A helical glutamine, met by both CDR1 and CDR2 of a nanobody, marked this site on the DUF559 domain-containing protein from Robertkochia marina. All structures and binding outcomes here were computed, and none was measured.

Target sequence: MWKGANQQTFLKARELRRHTTESESVMKTLLNSNQFKAYKFRYQHPLGIYIVDFYSHRLQLVIEVDGEYHNTKKQIEFDNKRTEFLEYHNLKVIRFSNRMVLNNIKQVELALRSLIENNFPSAL

Starting nanobody, numbered sequentially rather than by an antibody scheme: QVQLQESGGGLVQPGGSLRLSCAASGDVSSINVMGWYRQSPGKQRELVATIGVKGGGAHVYSVKGRFTISRENAKNAWYLQMNSLKPEDTGVYYCHARIGERGQSWGQGTQVTVSS

This is the structural model for those sequences.
């Protein structure tokens, strides 16, 4: 493990876990609430060489929270490779806008409940 | 009750574009979250994109940068603009609405086929 990028990724993931944006904090609170806590979403979780905002092993689901001003061409190419990696490992990835999380958390709750009900019925 | 009707599906070549429309009727004031799901051959139905009635949205990453969901609240309609279509985007696309706390409504589905 020390010999590869996996150890550096793990150590970097621990450091990043100490840095939370407001929208990620709001989402973390929602995912730890009674209706979602059973899915055990982990914050700033390492998966391969990547670090994801929230990961549920039970659901095989990654949740990201993202701002619109971060969509440069270089960032889009990096995100595409990251998405290909996650999908190759049969992980579903969904990204919520910061605006929806900060301003309309009830809609995020309802969207996530619909996602779980309709894509993961056996996990209910 | 809320009724949903999709339109805009069809056959398109890879790299092409389609725009799906969903029109809602009935008790539309109770819609909270609107969206699109798709079911590819041999797979489970999966979320593509969602948008809140007050704004903001979510996308699965496989369509990020290629698909855009939008809403037109005055017409009780939402749309999926699909660009740079790939064969793996082939499937039946369903519009979806979350109604109050527990209700959901689905369209009948519209076929999208991406093939050379």

That glutamine was the target's Gln107. In the starting model, binder His59 and Tyr61 paired backbones with a target strand at Arg95 and Val93, while CDR3 faced a charged helix running through target Lys106, Arg113 and Glu117. All changes were made in the binder.

Asn32→His + Gly100→Leu + Glu101→Arg greatly decreased predicted affinity, so the start remained the running best. Asn32 in CDR1 had rested on target Leu110, and Glu101 in CDR3 had formed salt bridges with target Lys106 and Arg113. An arginine might have repelled those positive charges, but the mutant could not be placed reliably.

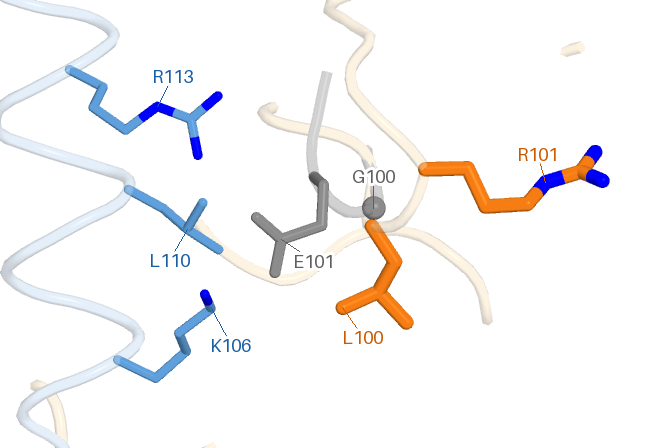
Glu101→Arg and Gly100→Leu laid onto the earlier pose near target Lys106, Leu110 and Arg113, with old side chains gray, new ones orange and target residues blue. Each close-up shows one of several predicted models, with close polar atoms joined by dashes; the description keeps to bonds found in a majority of the models.

His59→Gln + Gly103→Arg increased predicted affinity and became the running best. Gln59 in CDR2 kept the backbone hydrogen bond to target Arg95, which needs no particular side chain. Position 103 in CDR3 made no lasting contact before or after, so the contacts did not explain the gain.

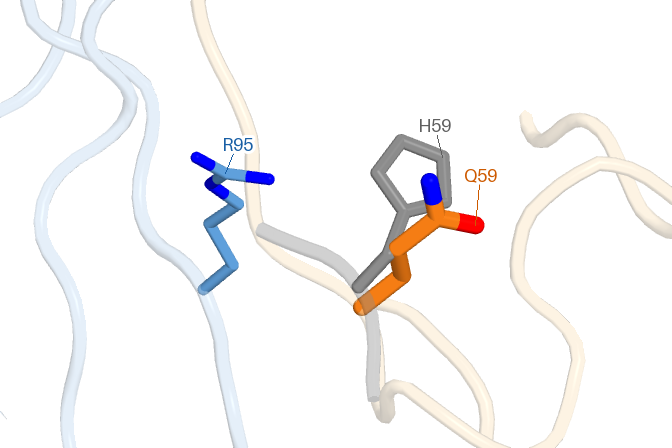
His59→Gln beside target Arg95.

Asn32→His + Arg98→Trp + Glu101→Phe was predicted to bind far more weakly. Arg98 in CDR3 had hydrogen-bonded to target Ser114 and formed a salt bridge with Glu117. Aromatic rings at 98 and 101 could not supply the old charge pairs, a possible cause, although no dependable model emerged.

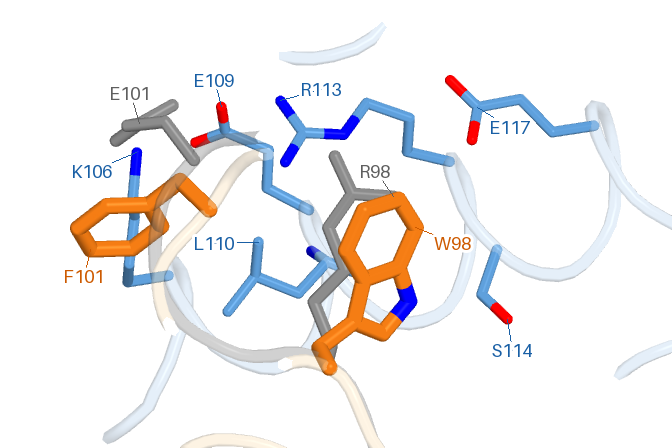
Arg98→Trp and Glu101→Phe near target Lys106, Arg113, Ser114 and Glu117.

For Ile99→Val + Glu101→Tyr, the predicted effect was strongly negative. Position 99 stayed out of steady contact. Tyr101 hydrogen-bonded to target Lys106 and leaned on Leu110, but the salt bridges were gone, as was the backbone bond from binder Leu47 to target Asn119. The ring may have fitted only by shifting the binder.

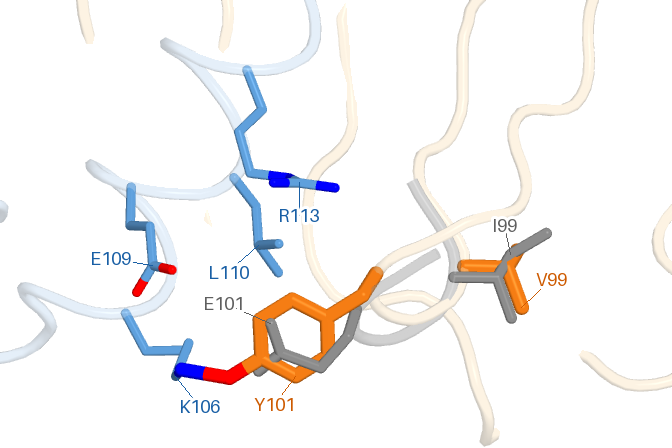
Glu101→Tyr and Ile99→Val with target Lys106, Leu110 and Arg113.

Gln59→His + Arg98→Ala + Glu101→Ala was expected to reduce affinity sharply. His59 kept the strand pairing, but neither alanine held on to the helix, and binder Tyr37 and Arg45 lost hydrogen bonds to target Asn118 and Asn119. Shortening both CDR3 side chains probably loosened that flank.

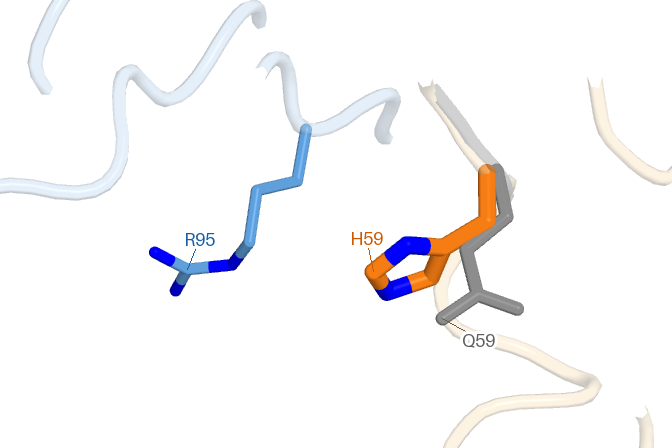
Gln59→His next to target Arg95.

With Gly56→Val + Arg98→Asn, predicted affinity decreased steeply. Asn98 still bonded to target Ser114 and touched Leu110, but lacked the charge to pair with Glu117. Val56 reached target Arg99, while neighboring binder Gly57 lost its backbone pairing with target Ser97. Either disturbance could have been responsible.

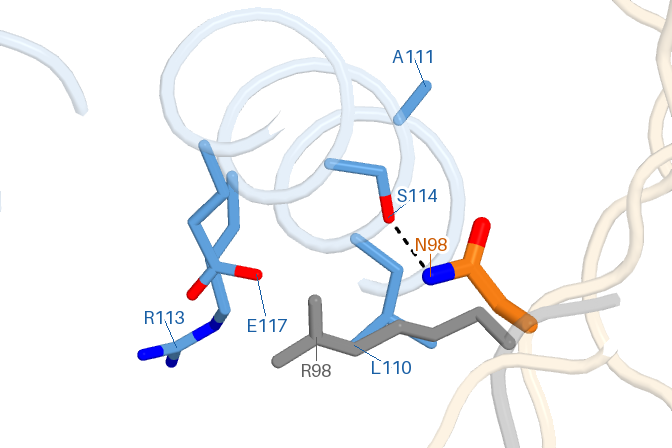
Arg98→Asn among target Leu110, Ser114 and Glu117.

Val33→Ser + Gly57→Asp + Gly100→Lys had a negative predicted effect. Val33 in CDR1 had nestled against target Gln107 and Ala111, whereas serine only grazed Gln107, and binder Val53 lost its backbone bond to that glutamine. Asp57 kept the pairing with target Ser97, and Lys100 found no stable partner. A looser hold around Gln107 was a plausible cost.

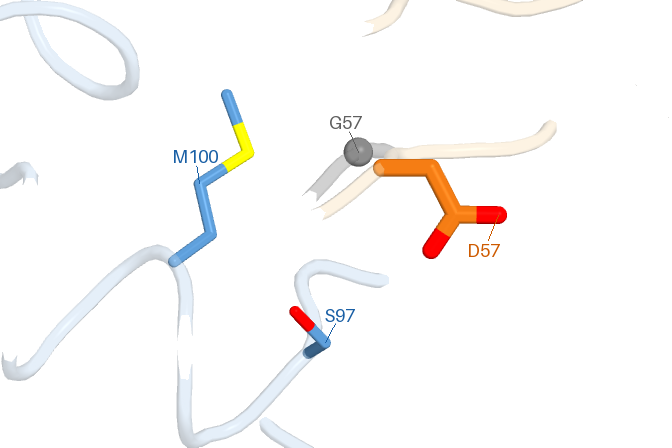
Gly57→Asp near target Ser97 and Met100.

Gly57→Ala + Ala58→Trp was predicted to bind much more weakly. Ala58 in CDR2 had sat against target Ile94 and Phe96. Tryptophan may have been too large so close to the paired backbones, though the mutant's placement was too uncertain to confirm this.

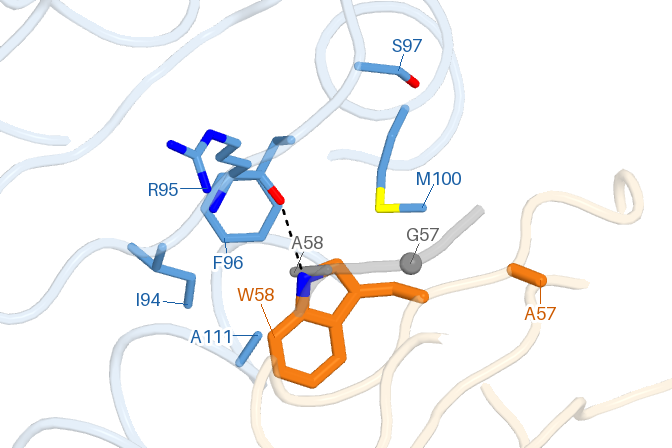
Ala58→Trp and Gly57→Ala beside target Ile94, Phe96 and Ser97.

Asn32→Asp + Arg98→Tyr brought a large decrease in predicted affinity. Asp32 still touched target Leu110. Tyr98 lay against target Ser114 without the arginine's hydrogen bond or salt bridge, and binder Glu101 lost its bridge to target Lys106. The ring seemed a poor substitute for those polar links.

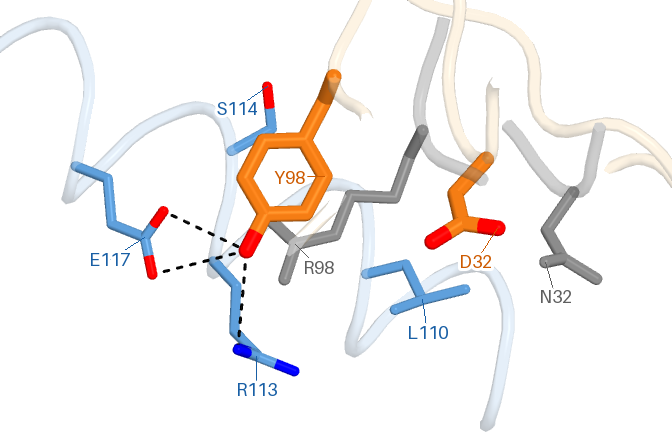
Arg98→Tyr and Asn32→Asp with target Leu110, Ser114 and Glu117.

Gly57→Phe + Ala58→Val was expected to enhance affinity and became the running best. Phe57 kept the backbone bonds to target Ser97 and added side-chain contact with it and Arg95. Val58 met target Phe96 and Met100, where alanine had met Ile94 and Phe96. Binder Gln59 gained a hydrogen bond to target Arg95 as binder Tyr61 lost one. Fuller nonpolar coverage of the strand probably helped, but neither change was tested alone.

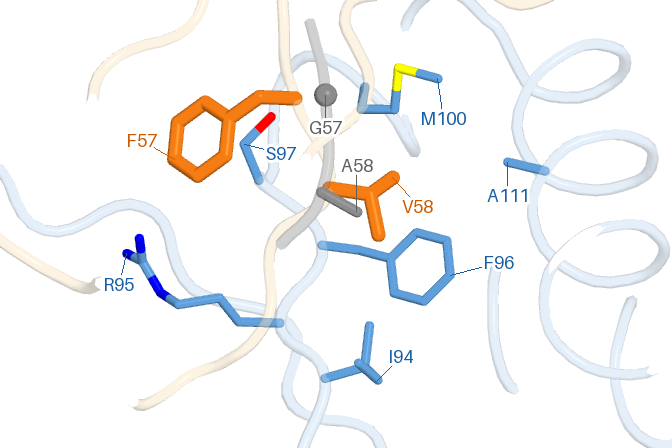
Gly57→Phe and Ala58→Val near target Arg95, Phe96, Ser97 and Met100.

The predicted effect of Phe57→Gly + Gln104→Glu was strongly negative. Glycine removed the ring from target Arg95. Gln104 in CDR3 had hydrogen-bonded to target Glu117 and Asn118, so glutamate may have set one negative charge against another. No trustworthy structure was available to check this.

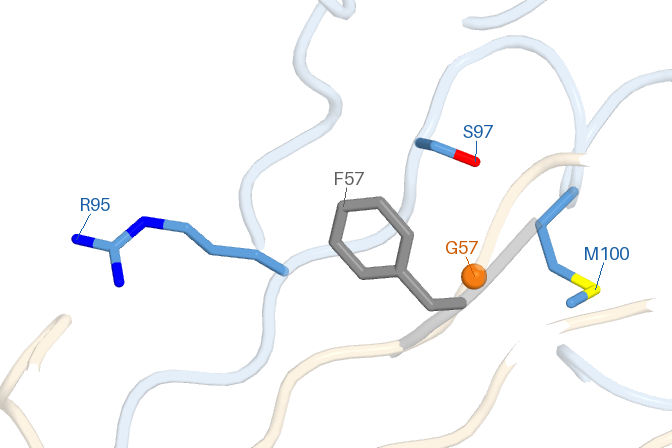
Phe57→Gly with target Arg95, Ser97 and Met100.

Gly55→Leu + Glu101→Phe was expected to reduce affinity greatly. The backbone of Gly55 had bonded to target Asn104, and leucine may have restricted a CDR2 shape that glycine allowed. Phenylalanine also removed the charge at 101. The complex was poorly defined, leaving the cause open.

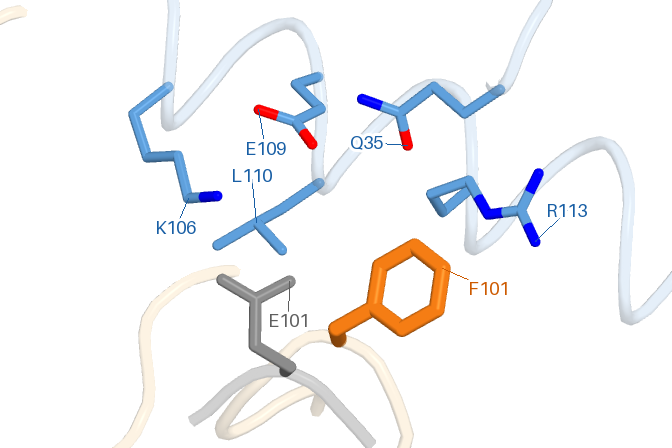
Glu101→Phe near target Lys106, Leu110 and Arg113.

Val33→Leu + Gln59→His + Arg98→Ala sharply decreased predicted affinity. Leu33 retained valine's contacts with target Leu110 and Ala111, but His59 kept only the backbone bond to target Arg95. Ala98 merely brushed target Ser114, giving up Glu117 and Leu110. Losses on both strand and helix may have contributed.

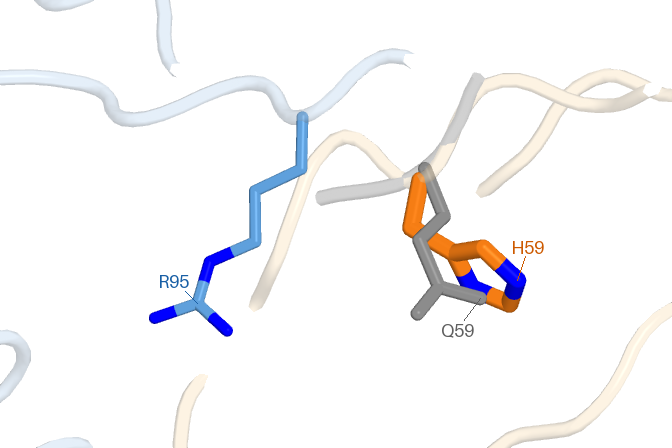
Gln59→His alongside target Arg95.

Gly52→Leu + Phe57→Ala + Glu101→Ile was predicted to bind more tightly and became the running best. Gly52 in CDR2 had hardly reached the target, whereas leucine settled against target Met100, Gln107 and Val108, and binder Asn32 gained a hydrogen bond to Gln107. Ala57 gave up the contacts with target Arg95 and Ser97, and Ile101 traded its salt bridges for packing against target Arg113. Filling the largely nonpolar space at 52 may have outweighed these losses. In this setting, neither the ring at 57 nor the charge at 101 was essential.

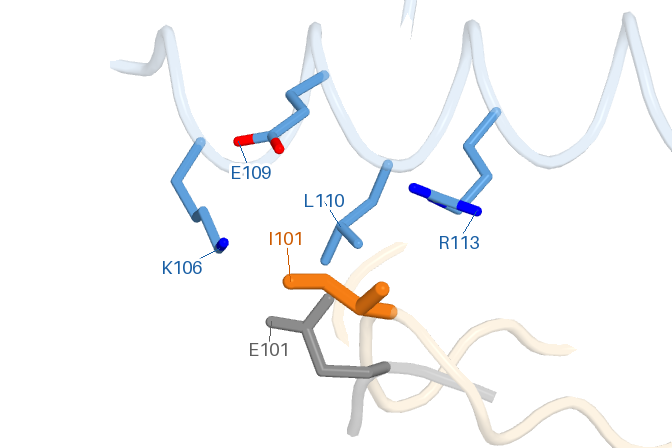
Glu101→Ile among target Lys106, Leu110 and Arg113.

For Val58→Ser + Arg98→Ala, predicted affinity decreased greatly. Valine had covered target Ile94, Phe96 and Met100, a hydrophobic patch ill suited to serine, which only skimmed Met100. Ala98 again lost the bonds to target Ser114 and Glu117, and binder Glu46 lost its salt bridge with target Lys92. New packing by framework Val60 and Tyr61 apparently did not compensate.

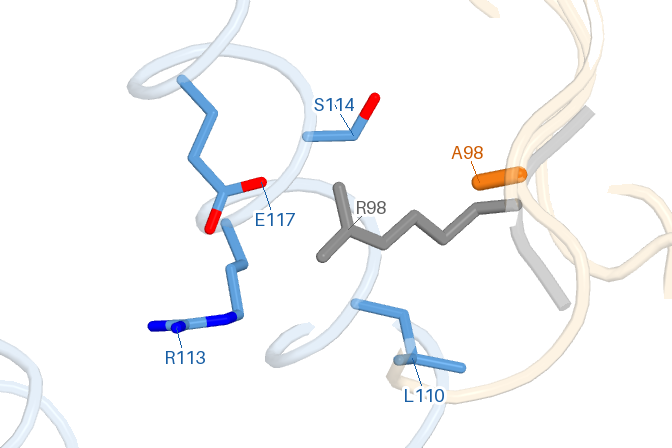
Arg98→Ala near target Leu110, Arg113, Ser114 and Glu117.

Asn32→Tyr + His96→Tyr had a large negative predicted effect. Asn32 had hydrogen-bonded to target Gln107, and His96 in CDR3 to target Asn118. The larger tyrosines may have crowded these polar contacts, but the mutant's binding position was unresolved.

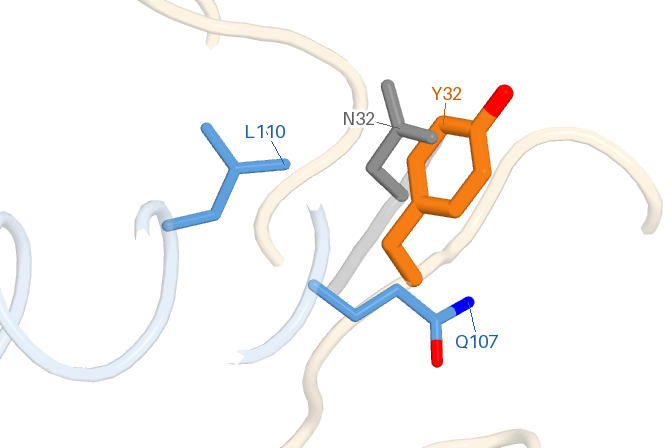
Asn32→Tyr beside target Gln107 and Leu110.

The best design overall carried Gly52→Leu + Gly57→Ala + Ala58→Val + His59→Gln + Glu101→Ile + Gly103→Arg. It was predicted to bind far more tightly than the start, through a confidently modelled interface.

Final sequence: QVQLQESGGGLVQPGGSLRLSCAASGDVSSINVMGWYRQSPGKQRELVATILVKGGAVQVYSVKGRFTISRENAKNAWYLQMNSLKPEDTGVYYCHARIGIRRQSWGQGTQVTVSS

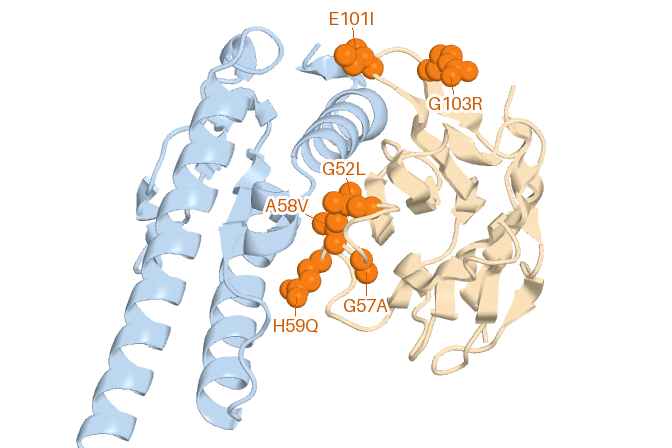
The final complex, with the target pale blue, the binder pale orange and side chains that differ from the start as orange spheres.

Taken together, the predictions favored medium-sized nonpolar side chains in the middle of the interface: binder Leu52 against target Met100 and Val108, binder Val58 against target Ile94 and Phe96, and binder Val33 against target Leu110 and Ala111. Around them, they favored backbone pairing from binder Gln59 and Tyr61 to the target strand, a small amide at binder 32 for target Gln107, and polar binder His96 and Gln104 for target Asn118. Binder Arg98 supplied a long, positive side chain for target Ser114 and Glu117, and every mutant lacking it fared far worse, though each carried other changes. Binder position 57 was more permissive, and 101 accepted glutamate or isoleucine. With the same caution about combined changes, the predictions argued against replacing Arg98, and against rings at 32, tryptophan or serine at 58, arginine or aromatics at 101, and an acid at 104.